# Designing a minibinder against 6-carboxy-5,6,7,8-tetrahydropterin synthase

The target was bacterial 6-carboxy-5,6,7,8-tetrahydropterin synthase.

Target sequence: MYELVIKSQFAAAHNLRNYGGECESLHGHNWLVEVFIRAEALGPGGMVLDFGILKKEAEGVLQTLDHKYLNDLPYFEKREPSSENIARYIYEALVEKLRPYHIKPYKVTAWESEGAGASYMGEER

Starting binder sequence: RPPLYELPTEEDFEEQRREFLEEAERRGLTEGPEYEEYMKNMEDVFGILREVQEKEERRRARQ

Every structure and binding effect described here was predicted by computation, not measured.

## Helix 2 and the N-terminal loop

Round 1 introduced V45A, and predicted affinity turned out far lower. In the binder's second helix, V45 had rested against the target's A11, A12 and G28. With alanine, no reliable bound structure emerged. Such small target residues probably need a partner large enough to fill the space above them.

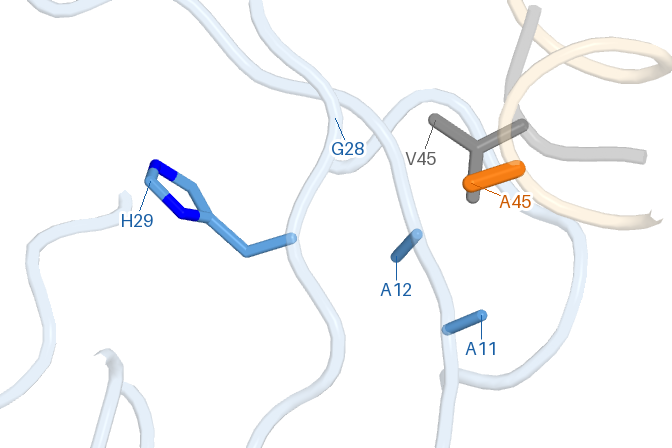
V45A beside target A11, A12, G28 and H29, with the old side chain gray, the new one orange and target residues blue. These views use one predicted model apiece and draw its polar contacts as dashes; the text goes by what most predictions agree on, which may be fewer bonds.

In round 2, the I48L variant was probably as good a binder as the parent sequence, which was retained. Leucine kept this helix 2 position against target A13, K68 and Y69 but lost H67. A hydrophobic side chain of equal size apparently sufficed.

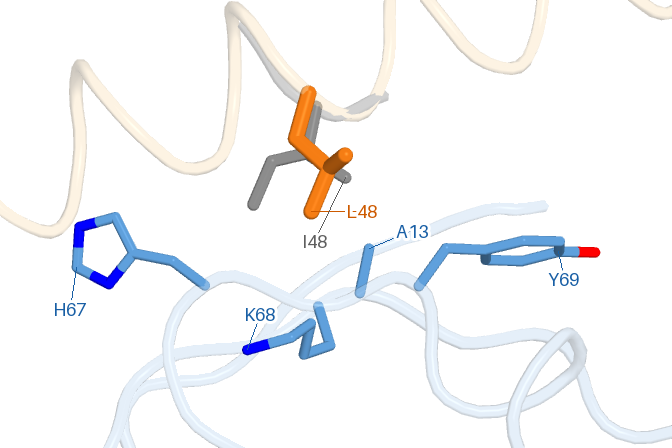
I48L with target A13, H67, K68 and Y69.

Following N41S in round 3, the binder was predicted to bind about as strongly as before, and the substitution was dropped. On helix 2, asparagine had lain against target A11, whereas serine only grazed A11 and H67. Gains and losses elsewhere may have balanced out.

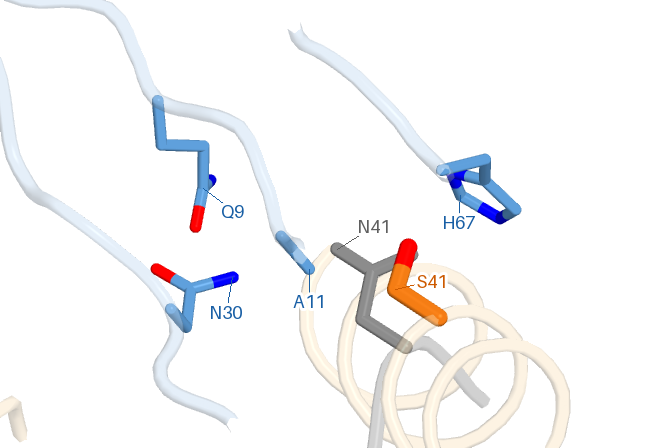
N41S with target Q9, A11, N30 and H67.

In round 4, the Y5N variant's affinity was estimated to be close to that of the parent sequence, which stayed in place. The loop tyrosine had touched target N15, C23 and L26, while asparagine reached only C23. The binder's L4 moved against L26, perhaps compensating.

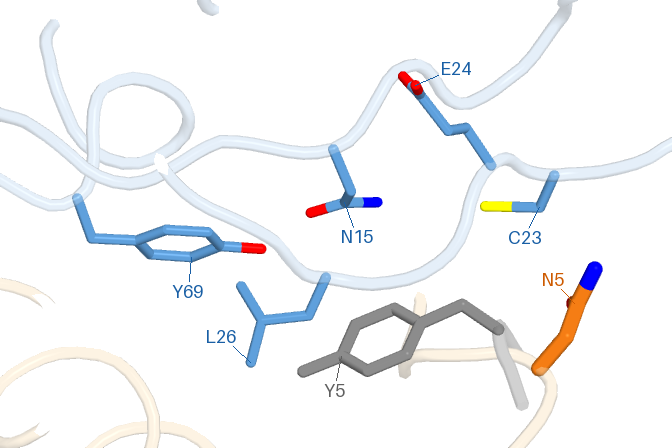
Y5N with target N15, C23, E24, L26 and Y69.

Round 5 combined E37I and N41I in helix 2, which appeared to impair predicted binding severely. Position 37 lost its faint contact with target Q9, and position 41 shifted from target A11 to N30. The binder's R27 and Y38 lost their interactions with N30, suggesting a disturbed polar patch, though neither substitution could be blamed alone.

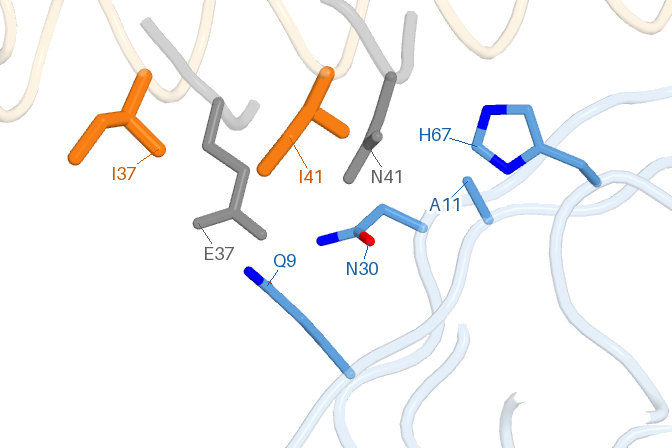
N41I and E37I with target Q9, A11, N30 and H67.

Computed affinity following D44P in round 6 came out lower. Proline still touched target H67 but could not form the aspartate's hydrogen bond to it. Lacking a backbone NH, it may also have strained helix 2.

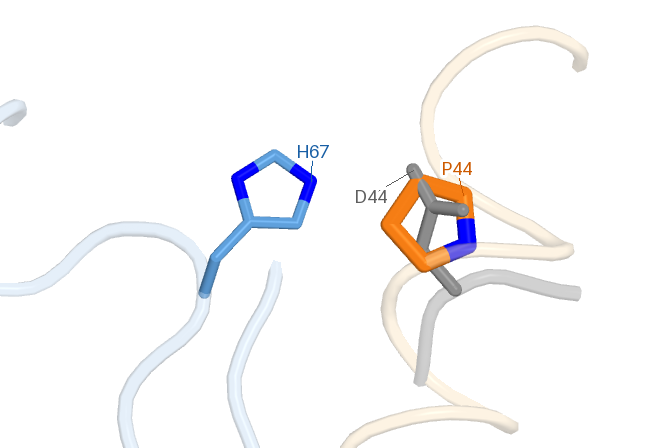
D44P with target H67.

## Helix 1 and its neighbors on helix 2

In round 7, the Q16F variant was probably a weaker binder than the parent sequence. From helix 1, glutamine had hydrogen-bonded to the backbone of target L26 and G28. Phenylalanine preserved the contact with target H27 but had no polar group to offer that backbone, a likely cause of the decline.

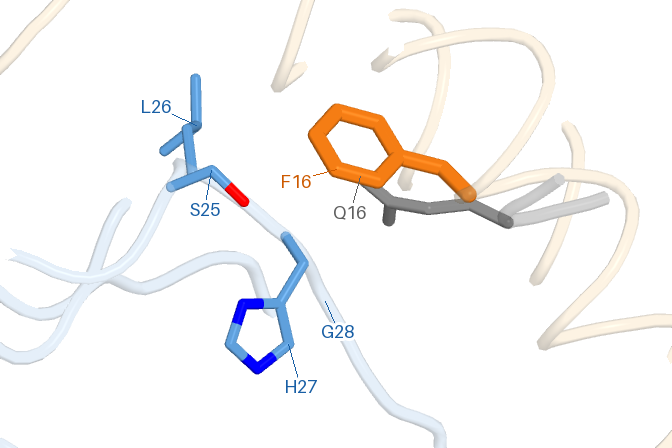
Q16F with target S25, L26, H27 and G28.

Following R27P and L49E in round 8, the binder was expected to bind more weakly. Proline in helix 1 gave up arginine's hydrogen bond to the target's N30 backbone and its contact with L32. Glutamate in helix 2 gained a hydrogen bond to the target's G28 backbone but lost A13, and placed a charge where leucine had been. Either substitution could have been responsible.

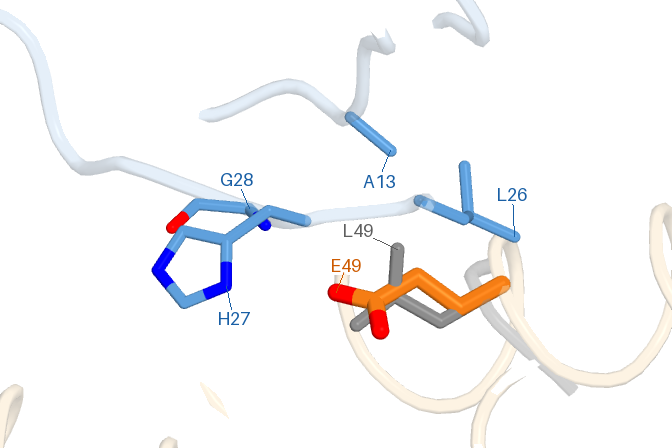
L49E with target A13, L26, H27 and G28.

In round 9, the E23A variant's affinity was estimated to be far below that of the parent sequence. The helix 1 glutamate had lain against target S113 and hydrogen-bonded to the E114 backbone. Alanine did neither, and contacts made by the binder's R27, V45 and L49 also disappeared. E23 may therefore have helped position both helices.

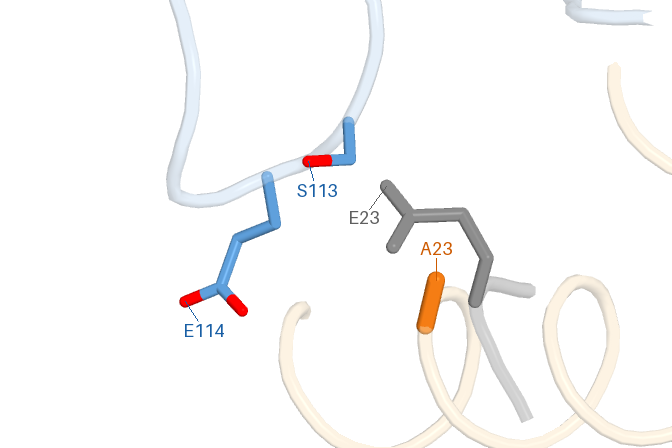
E23A with target S113 and E114.

In round 10, N41D appeared to improve predicted binding, and this variant became the parent sequence. Aspartate kept the contact with target A11 and added H67, while the binder's R27 gained a further hydrogen bond to target N30. A carboxylate may suit the neighboring histidine, which can carry a positive charge, better than the neutral asparagine or serine did.

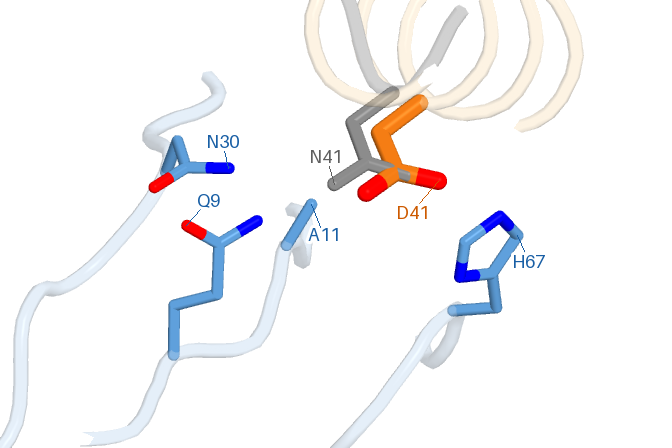
N41D with target Q9, A11, N30 and H67.

## The loop and helices around target L26

Modelled affinity following E6K in round 11 was essentially unchanged, so the N41D parent sequence remained. Both side chains merely brushed target S25 and L26 from the binder's loop, which probably explained why reversing the charge mattered so little.

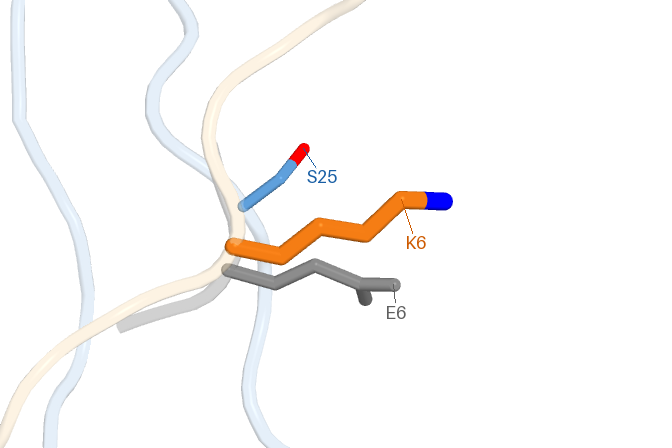
E6K with target S25.

In round 12, the E23L variant was probably a weaker binder than the parent sequence. Leucine made only glancing contact with target N30 and E114, losing S113 and the backbone hydrogen bond. Together with the alanine result, this suggested that hydrophobic bulk could not replace glutamate's polar tip.

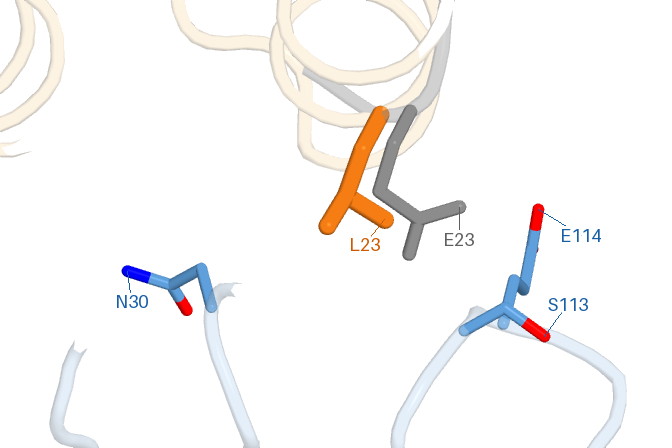
E23L with target N30, S113 and E114.

Following L49A in round 13, the binder was predicted to bind much more weakly. Leucine had spanned target A13, L26 and H27, whereas alanine reached only L26. The binder's V45 picked up target A13 and G28, but apparently could not make up for the missing bulk.

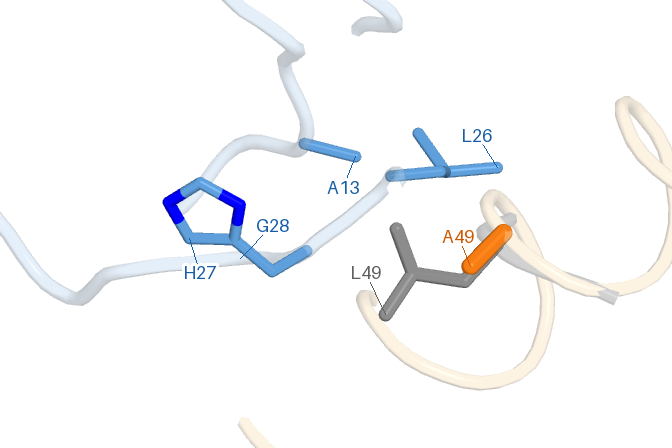
L49A with target A13, L26, H27 and G28.

Round 14 paired Q16G with L49Y, and the variant's affinity was estimated to be far lower than that of the parent sequence. Glycine lost glutamine's hydrogen bonds to the target backbone and may have loosened helix 1. Tyrosine retained target A13 and L26 but not H27. Their separate effects could not be distinguished.

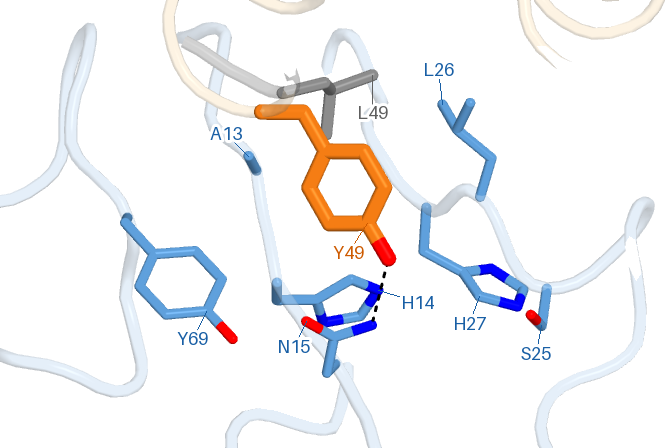
L49Y with target A13, H14, N15, S25, L26, H27 and Y69.

In round 15, D41K with V45I appeared to impair predicted binding greatly. The original residues had both touched target A11, with D41 also meeting H67 and V45 meeting A12. The variant could not be placed on the target with confidence, so charge reversal and crowding remained only possible explanations.

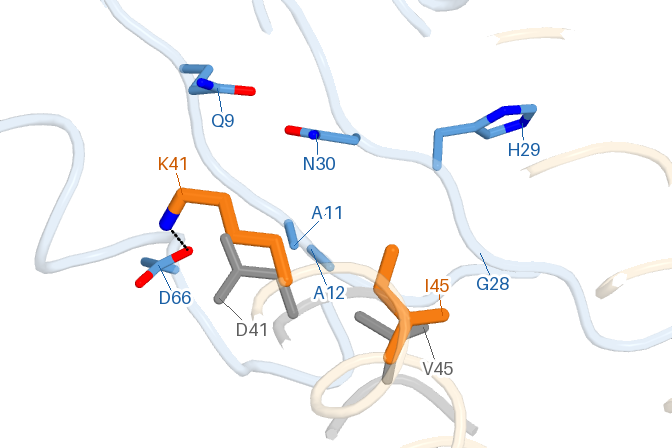
D41K and V45I with target Q9, A11, A12, G28, H29, N30 and D66.

Predicted affinity following P3E and E6Y in round 16 turned out about the same, and neither was kept. Proline had rested on target R17, while glutamate only skimmed N15 and R17. The new tyrosine settled against target S25, and the binder's Y5 lost target N15 and L26. The loop seemed able to trade contacts at little cost.

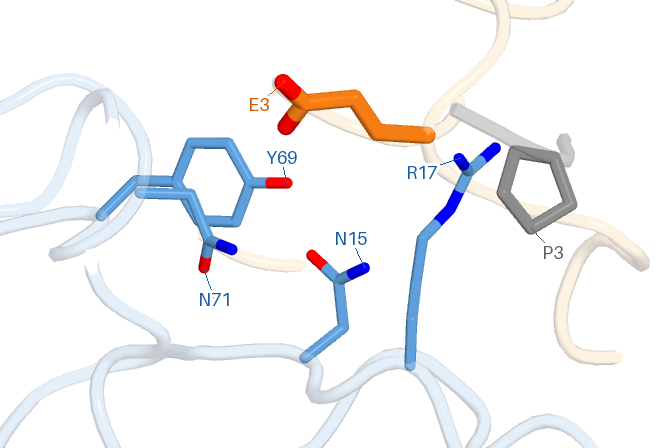
P3E with target N15, R17, Y69 and N71, the old binder laid onto the new pose.

## The helices around target G28

In round 17, the L49T variant was probably a much weaker binder than the parent sequence. Like alanine, threonine held only target L26, and the binder's Q16 lost its hydrogen bond to the target's G28 backbone. A short, branched, polar side chain seemed unable to bridge this site.

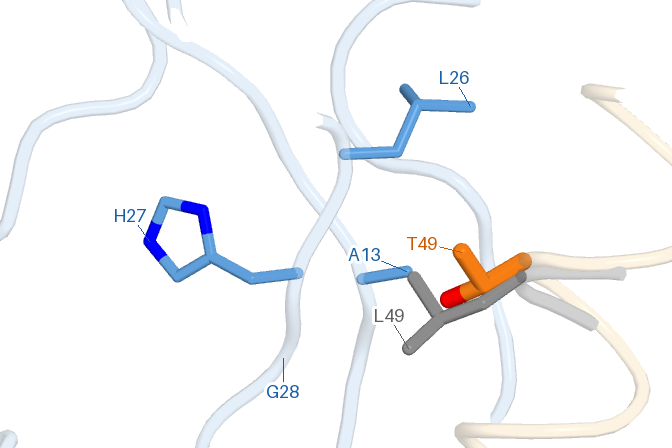
L49T with target A13, L26, H27 and G28.

Following F20W and E37R in round 18, the binder was predicted to bind more strongly, and both were carried forward. On helix 1, tryptophan kept phenylalanine's contacts with target G28 and H29, extended to N30 and hydrogen-bonded to the G28 backbone, which its indole NH makes possible. Arginine only grazed target Q9, where glutamate had made no lasting contact. The binder's D41 also came near the like-charged target D66. The contacts pointed toward tryptophan as the source of the gain, but neither substitution was tested alone.

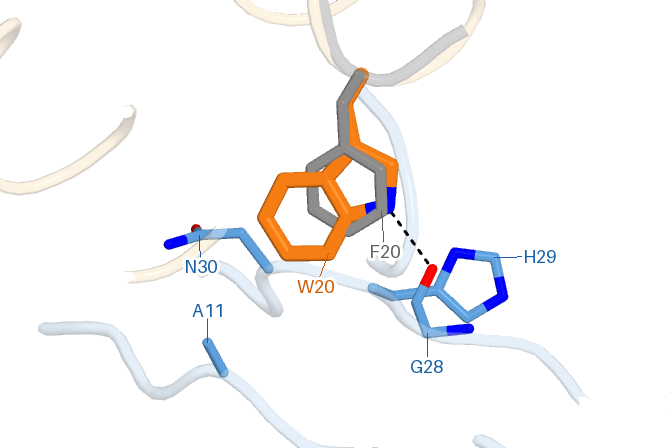
F20W with target A11, G28, H29 and N30.

## The interface as a whole

The best design carried F20W, E37R and N41D. Its interface was modelled with confidence, and its predicted binding was far better than that of the starting binder.

Final binder sequence: RPPLYELPTEEDFEEQRREWLEEAERRGLTEGPEYERYMKDMEDVFGILREVQEKEERRRARQ

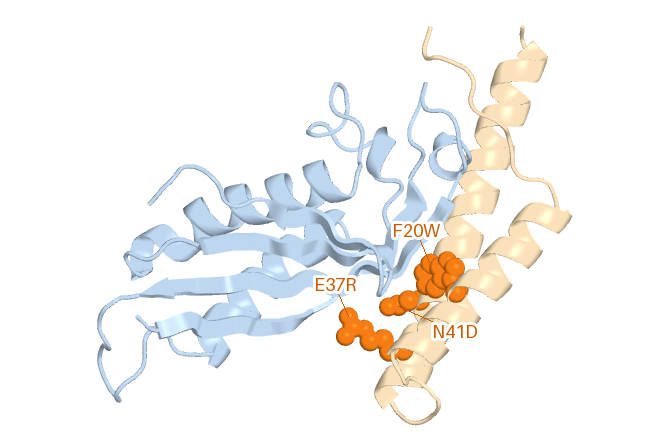
The final complex, with the target pale blue, the binder pale orange and side chains that differ from the start as orange spheres.

The predictions favored a hydrophobic center on helix 2: valine at binder position 45 over target A11 to A13, leucine at 49 across target A13, L26 and H27, and isoleucine or leucine at 48 against target Y69. Around it, they favored side chains that hydrogen-bond to the target's backbone, namely the binder's Q16 and E23 and, on evidence from paired substitutions only, W20 and R27. Beside target H67, aspartate was preferred at binder positions 41 and 44.

The same predictions argued against shrinking binder residues 45 or 49, putting nonpolar side chains at 16 or 23, and introducing proline into the helices. The binder's N-terminal loop tolerated every substitution tried, but none improved predicted binding.